# Mutating an antibody Fv against a MazE/MazF family protein

The target is the transcriptional modulator of MazE/toxin MazF from Hyphomicrobiales: MKRGDVVIVALPGDYGKARPAVVLQNDRLAGKLDSSVIALLTTFDEGARVLRVAVEPTKENGLAKTSRVMVDKLYSLPRHRMREAIGHLDTETMLNVDRALMMLLALDPLRVNDRSSPSEGDTP

The starting Fv, with its heavy chain (HC) and light chain (LC) each numbered sequentially, is: VH: QVQLVQSGAEVKKPGASVKVSCKASGYTFTEDDMHWVRQAPGQGLEWMGYIIPEVGETKYAQNFQDRVTMTRDTSISTAYMELSRLRSDDTAVYYCARLGRDSRGSGFAYWGQGTTVTVSS VL: DIVMSQSPSSLSASVGDRVTITCKSSQSLYDDDISQNLLAWYQQKPGKSPKLLIYWASRRASGVPDRFSGSGSGTDFTLTISSLQPEDFATYYCQQSADGFTFGQGTKLEIK

Predicted complex (target, then binder):
């Protein structure tokens, strides 16, 4: 499984019900951990918009209905709870997920790496 | 091949307890939850609860919440269900069961052979 | 709690007949997040453990003959056996998994 895969997962303590989710784990950690970090998907239009990333159904992503990545519903699941991949999110959608995660987790690259103002023309 | 093999039949008096075992093979025991379902003579099936073998956490059906205890021993791939304060209407066949991975939590694809528990005075 | 009701309680049929068994739930079994009805069907022969036939209301479990089919959605579901065989003499149960697990009371299928 790779980052951005849409997978069916079995959450602990929910009668073993299947839930759709997006793999968030860095691919460089594949095979190095016995678990993977995911965010749940839902079809419900609820919650704070900055924490929901809309995804329209496509053949490539395997979703049947308009869905939302819930970046505040993060789980670290062992590999055996990752049941099957049904698709993959596109790059634009994953960039939106990245932005929402940075907001949620207060991840500011300028704070971590720089004590001065960032240069506008210096984007990698 | 997934197999669930249960302990033998039990005869108990009212007020006693019974502990049924279920030994799993053909898959990694800690990777799937183990459920218990019973069937009274001539009756339908009644779900009792499950255990998450990796961590030992349980969830019980409301009707059994105060009388059932589910445990496991991961070193021998065995789940246990203990029912206390037995009554005559606890006479039933007790099954361990596991959900199918293809059904994604919808159906029990694997069942033990059943353990008959008879409660009589 | 979700109540499951099956009908009929029993029926007799001949080899080759088309048989239908119905199951009603007190609440919808449709799960929007996975776009599936959380309904399963089982066959149980005397003295044996139940055997999963159908999950998600309509998907046949591995190794189940294609004469078995499931249909329906929401609260109303049907198991159909398109051409009854002698080995289909059994009791059939539906089961919901939308909120815990609840089984129907069963339908006994007898051969005339």
């Amino acid at each position: 499984m790779k980052r951005g895969d849409v997978v069916i997962v079995a959450l602990p303590g929910d009668y073993g019900k299947a839930r759709p989710a997006v793999v968030l784990q860095n691919d460089r950690l594949a095979g190095k951990l016995d678990s993977s970090v995911i965010a749940l998907l839902t079809t419900f239009d609820e919650g704070a918009r900055v924490l929901r990333v809309a995804v329209e159904p496509t053949k490539e992503n395997g979703l049947a209905k308009t869905s939302r990545v819930m970046v505040d519903k993060l789980y670290s699941l062992p590999r055996h709870r990752m049941r099957e991949a049904i698709g993959h999110l596109d790059t634009e959608t994953m960039l939106n997920v990245d932005r929402a995660l940075m907001m949620l987790l207060a991840l500011d690259p300028l704070r971590v790496n720089d004590r001065s103002s960032p240069s506008e023309g210096d984007t990698p | 091949q997934v197999q669930l093999v249960q302990s033998g039949a039990e005869v108990k008096k009212p007020g006693a307890s019974v502990k049924v075992s279920c030994k799993a093979s053909g898959y990694t025991f800690t990777e799937d939850d183990m459920h218990w379902v019973r069937q009274a003579p001539g009756q339908g099936l009644e779900w009792m609860g499950y255990i998450i073998p990796e961590v030992g956490e349980t969830k019980y059906a409301q009707n059994f919440q105060d009388r059932v205890t589910m445990t496991r021993d991961t070193s021998i791939s065995t789940a246990y269900m203990e029912l206390s304060r037995l009554r005559s209407d606890d006479t039933a066949v007790y099954y361990c069961a596991r959900l199918g991975r293809d059904s994604r939590g919808s159906g029990f694809a694997y069942w033990g052979q059943g353990t008959t528990v008879t409660v009589s005075s | 709690d979700i109540v499951m009701s099956q009908s009929p309680s029993s029926l007799s049929a001949s080899v080759g007949d088309r048989v239908t068994i119905t199951c009603k739930s007190s609440q919808s079994l449709y799960d929007d997040d996975i776009s599936q009805n959380l309904l399963a069907w089982y066959q149980q022969k005397p003295g044996k453990s139940p055997k999963l036939l159908i999950y998600w209301a309509s998907r046949r479990a591995s190794g189940v003959p294609d004469r078995f089919s499931g249909s329906g959605s929401g609260t109303d579901f049907t198991l159909t056996i398109s051409s009854l065989q002698p080995e289909d003499f059994a009791t059939y149960y539906c089961q919901q998994s939308a909120d815990g697990f609840t089984f129907g009371q069963g339908t006994k299928l007898e051969i005339k």

Every structure and binding effect here is a computer prediction, not a measurement.

## HC D33->E, LC D31->Y and LC I34->L

Is predicted binding increased, decreased or unchanged by HC D33->E, LC D31->Y and LC I34->L?

Decreased. In the starting design, HC D33 forms a salt bridge with target R81, LC D31 forms another with target R19, and LC I34 grazes target A18 and P20. The variant has no reliable pose. Tyrosine removes the charge facing R19 and glutamate may overreach R81, but the individual effects cannot be separated. The starting design remains the running best.

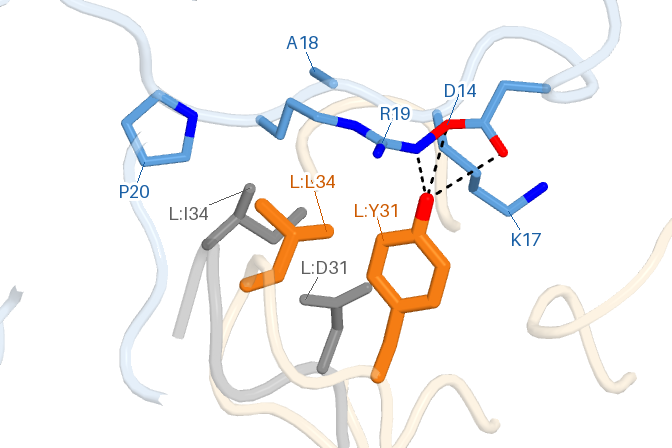
LC D31->Y and LC I34->L near target D14, K17, A18, R19 and P20, with old side chains gray, new ones orange and target residues blue. In every panel, a dashed line is a polar contact in that particular model; the text counts only contacts that most of the models share.

## LC S35->F

Does the LC S35->F variant enhance binding?

No, it is predicted to reduce binding sharply. The small serine in CDR-L1 brushes target A64 and K65. With phenylalanine the complex cannot be placed confidently, perhaps because the ring does not fit there. The mutation is dropped.

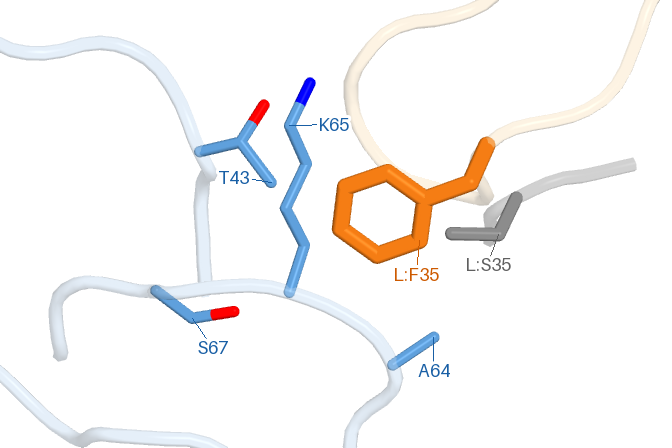
LC S35->F near target T43, A64, K65 and S67.

## HC T58->A

After HC T58->A, how well is the Fv expected to bind?

Probably about as well as before. Neither residue at this CDR-H2 position keeps in contact with the target. Nearby, HC E54 gains a salt bridge with target R81 and HC K59 a hydrogen bond to target Y15, without evident benefit. The running best keeps threonine.

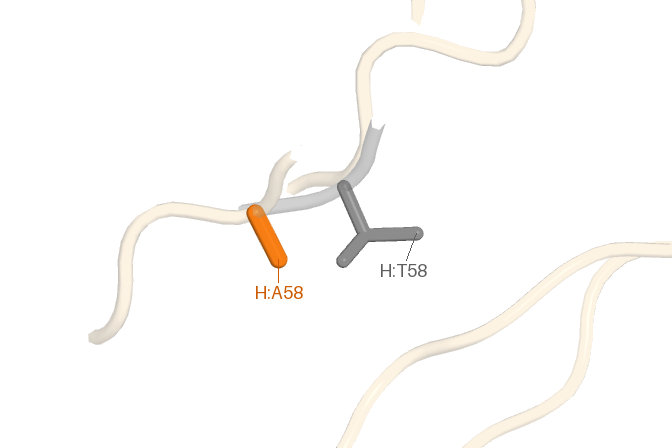
HC T58->A, with no target residue close enough to draw.

## HC E31->Y

Classify the predicted effect of HC E31->Y on binding: increased, decreased or unchanged?

Increased. Both residues rest against target H80 from CDR-H1, but tyrosine also hydrogen-bonds through its backbone to target R83. Elsewhere, HC E54 pairs with target R81, HC R101 meets target R83, and LC Y30 hydrogen-bonds to target K65. HC R104 loses its salt bridge with target E84, and LC D33 its bond to the target T43 backbone. The gain may reflect this wider resettling more than the ring itself. This variant becomes the running best.

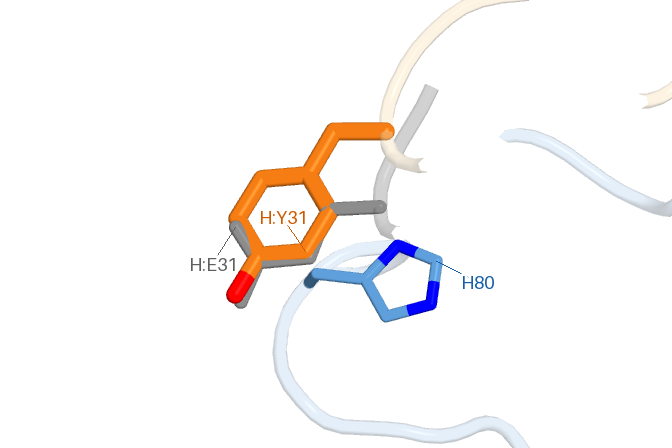
HC E31->Y beside target H80.

## HC R104->E and LC G100->M

Does combining HC R104->E with LC G100->M enhance binding?

No, modelled binding falls steeply. HC R104 in CDR-H3 lies against target I8 and A18 and pairs backbone to backbone with A18, while LC G100 only skims target Y15. No dependable pose emerges for the variant. A carboxylate may suit that nonpolar patch poorly, or methionine may crowd Y15. Neither mutation is kept.

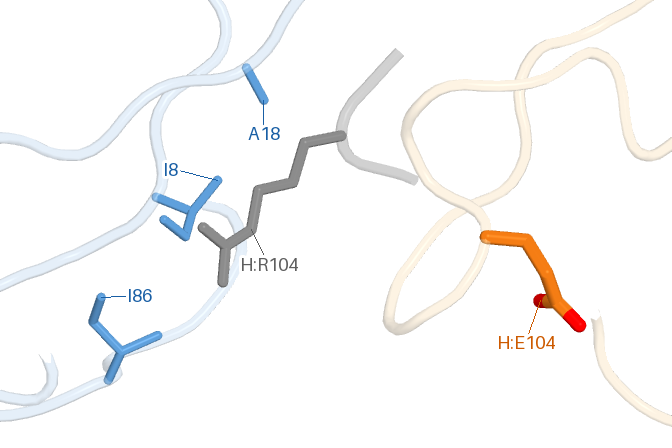
HC R104->E, laid onto the earlier design's pose, near target I8, A18 and I86.

## LC L38->Y

After LC L38->Y, how well is the Fv predicted to bind?

Probably far less well than before. This CDR-L1 leucine sits against target K17. The tyrosine variant has no trustworthy placement, so a clash from its larger, polar-tipped side chain is only an inference. Leucine stays.

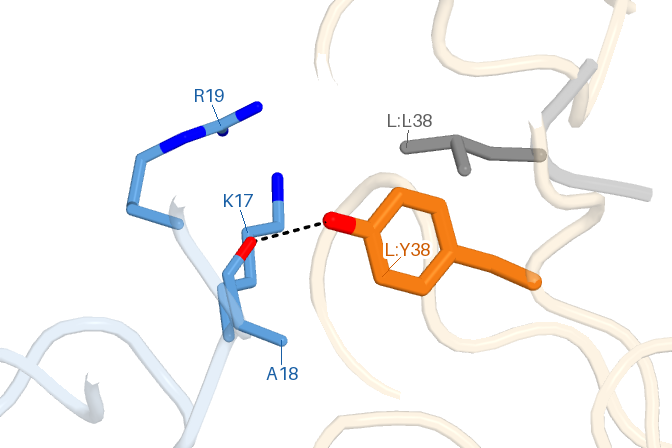
LC L38->Y near target K17, A18 and R19.

## HC Y31->R, LC D32->G and LC S97->I

Is computed binding increased, decreased or unchanged by HC Y31->R, LC D32->G and LC S97->I?

Greatly decreased. In the running best, HC Y31 engages target H80 and R83, LC D32 hydrogen-bonds to target T43 and contacts F44, and the LC S97 backbone bonds to target K17. The variant's pose is uncertain. Arginine may be repelled by the basic patch, glycine may loosen CDR-L1, and isoleucine may crowd CDR-L3. None can be singled out, and all are discarded.

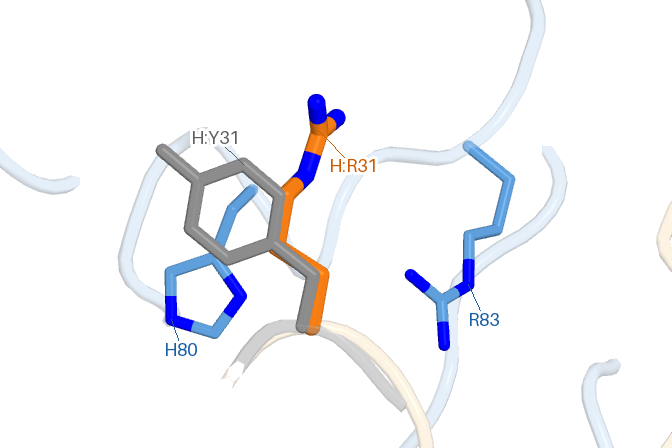
HC Y31->R, laid onto the earlier design's pose, near target H80 and R83.

## HC T30->Y and LC I34->K

Does the variant with HC T30->Y and LC I34->K enhance binding?

No, it is expected to bind much more weakly. HC T30 only just reaches target H80, whereas LC I34 leans on target K17. The variant yields no convincing complex. Placing lysine beside lysine is a plausible cause, though the tyrosine's bulk could also contribute. The running best stands.

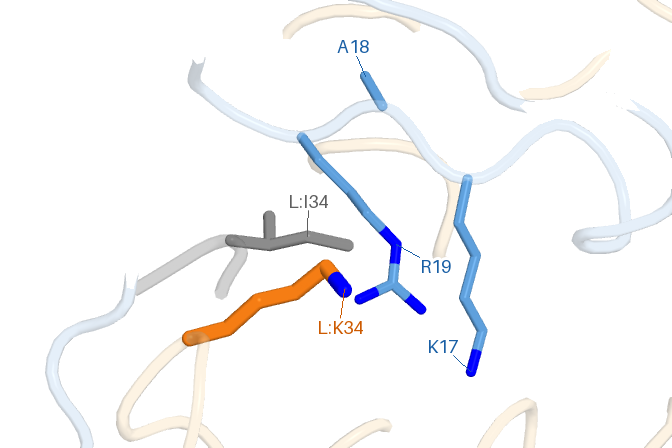
LC I34->K near target K17, A18 and R19.

## HC Y31->D, HC R104->F and LC D32->Q

After HC Y31->D, HC R104->F and LC D32->Q, how well is the Fv expected to bind?

Probably better than before. HC D31 still touches target H80, while its backbone hydrogen bond moves from target R83 to R81. HC F104 lies against target A18 and R83, where arginine met I8 and A18. LC Q32 retains a hydrogen bond to target T43 and contact with F44, though the backbone bonds made by LC D32 and HC R104 disappear.

Elsewhere, HC D33 and HC I52 engage target G13 and HC R101 meets target H80. HC D32 loses its salt bridge with target R83, and HC E54 its links to target H80 and R81. Trading a positive charge for a ring beside R83 plausibly helps, as may the added heavy-chain acid, but the credit belongs to the set. It becomes the running best.

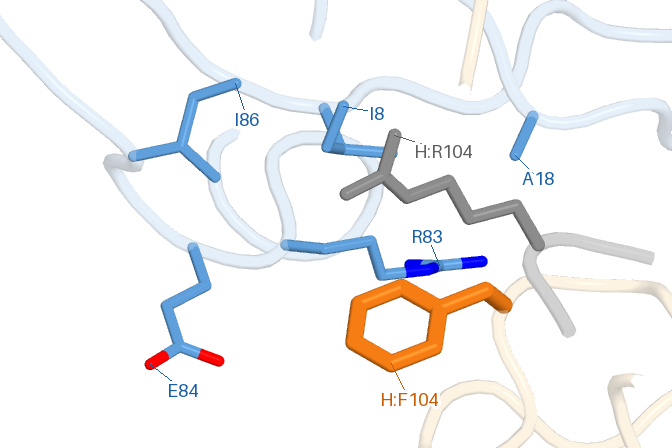
HC R104->F near target I8, A18, R83, E84 and I86.

## HC L99->N

Classify the modelled effect of HC L99->N on binding: increased, decreased or unchanged?

Essentially unchanged. This CDR-H3 leucine lightly touches target Y15 and G16, and asparagine makes no lasting contact. HC D33 regains its salt bridge with target R81 and LC D33 reaches target F44, while hydrogen bonds to target G13, D14 and R81 are lost. These shifts may cancel. Leucine is retained.

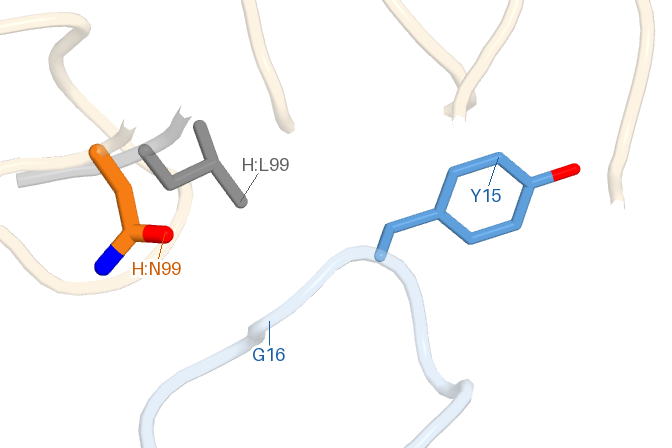
HC L99->N near target Y15 and G16.

## HC D33->Q, HC Y50->N and LC D33->Y

Do HC D33->Q, HC Y50->N and LC D33->Y together enhance binding?

No, they greatly reduce predicted binding. HC D33 bonds to the target G13 backbone, and HC Y50 covers target G13 and Y15 while bonding to the backbone of D14 and Y15. LC D33 touches target P20 and hydrogen-bonds to T43. The variant cannot be positioned reliably, possibly because both hydrogen-bonded patches are disturbed at once. It is set aside.

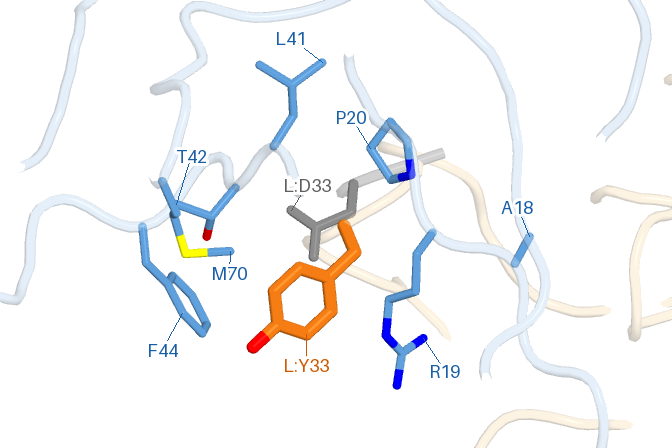
LC D33->Y near target A18, R19, P20, L41, T42, F44 and M70.

## HC R101->D and LC S35->D

After HC R101->D and LC S35->D, how well is the Fv predicted to bind?

Probably better than before. HC R101 rests on target H80, whereas the aspartate forms a salt bridge with target R83. LC D35 settles against target A64, which serine only grazes. HC L99 also gains contact with target G16, and LC D33 with target F44. Charge reversal beside a basic patch is an appealing explanation, although neither mutation is tested alone. Both enter the running best.

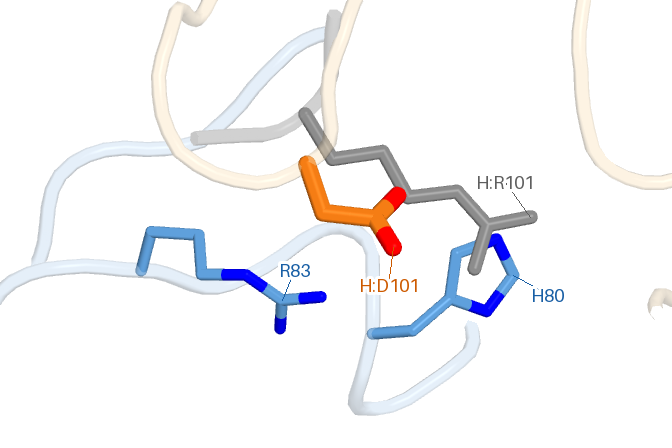
HC R101->D near target H80 and R83.

## LC S97->V and LC A98->D

Is predicted binding increased, decreased or unchanged by LC S97->V and LC A98->D?

Decreased. In CDR-L3, valine skims target K17 just as serine does. Aspartate keeps alanine's backbone hydrogen bond to K17 and adds a salt bridge, so the contacts do not explain the loss. The pair is not carried forward.

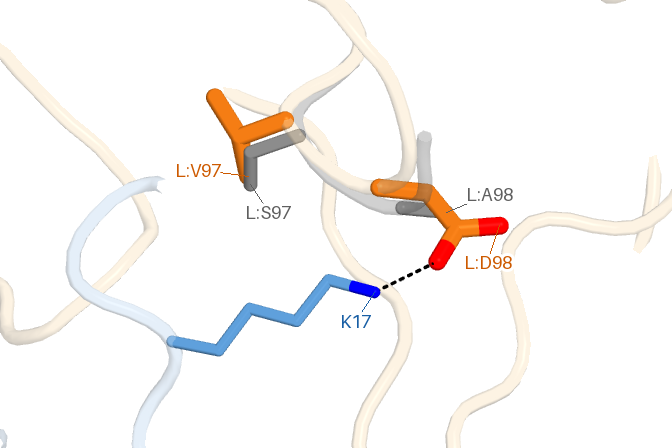
LC A98->D and LC S97->V beside target K17.

## LC A98->E

Does the LC A98->E variant enhance binding?

No, predicted binding is essentially unaltered. Glutamate also keeps the backbone bond and adds a salt bridge to target K17. Elsewhere, LC Q32 meets target K65 and LC W56 meets target R83, but LC R59 brings a like charge near R83. With either acid at LC 98, the cost of shedding water may offset the bridge. Alanine stays.

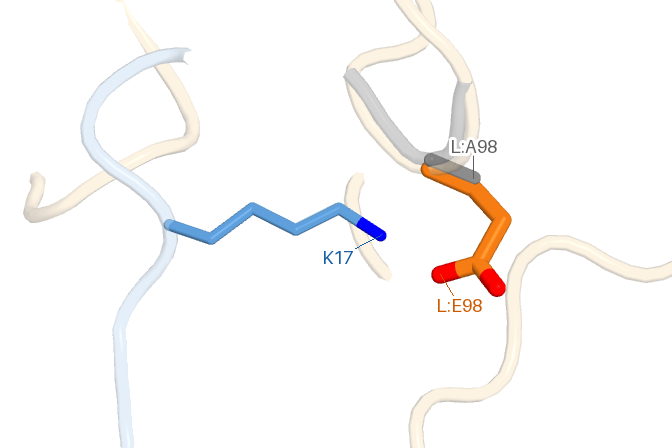
LC A98->E beside target K17.

## The design with HC E31->D, R101->D and R104->F, and LC D32->Q and S35->D

The overall best design carries these mutations: VH: QVQLVQSGAEVKKPGASVKVSCKASGYTFTDDDMHWVRQAPGQGLEWMGYIIPEVGETKYAQNFQDRVTMTRDTSISTAYMELSRLRSDDTAVYYCARLGDDSFGSGFAYWGQGTTVTVSS VL: DIVMSQSPSSLSASVGDRVTITCKSSQSLYDQDIDQNLLAWYQQKPGKSPKLLIYWASRRASGVPDRFSGSGSGTDFTLTISSLQPEDFATYYCQQSADGFTFGQGTKLEIK

It is predicted to bind far better than the starting Fv, with moderate confidence in the modelled interface.

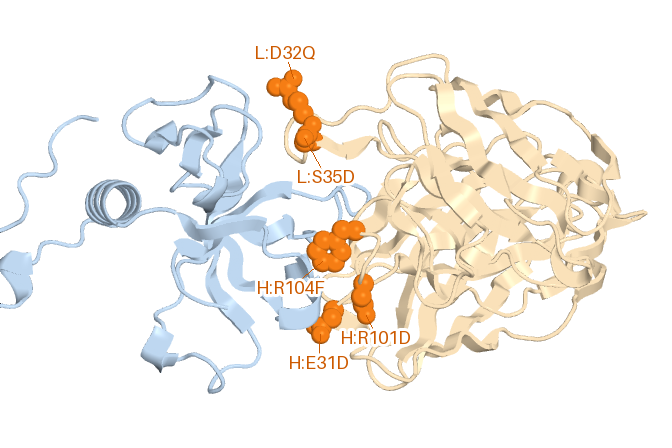
The whole final complex, with the target pale blue, the binder pale orange and side chains that differ from the start as orange spheres.

## What this target wants from a binder

The predictions favor acids facing target H80, R81 and R83, supplied by HC D31, D32, D101 and D102. Beside them, they favor a ring at HC 104, which in the final model lies across target I8 to A10 and R81 to R83. Several of these choices are supported only in combination.

The target loop from P12 to G16 is held by aromatic packing and bonds to its backbone. HC W47, HC Y50 and LC F101 surround target Y15, while HC D33, Y50 and G105 provide hydrogen bonds. Near target T43 and F44, the models favor polar residues at LC 32 and 33, with aliphatic ones retained at LC 34 and 38 and a small one at LC 35.

The predictions disfavor phenylalanine at LC 35 and tyrosine at LC 38. Less certainly, they disfavor positive charge at HC 31 or LC 34 and negative charge at HC 104. An added salt bridge to target K17 brings no predicted gain.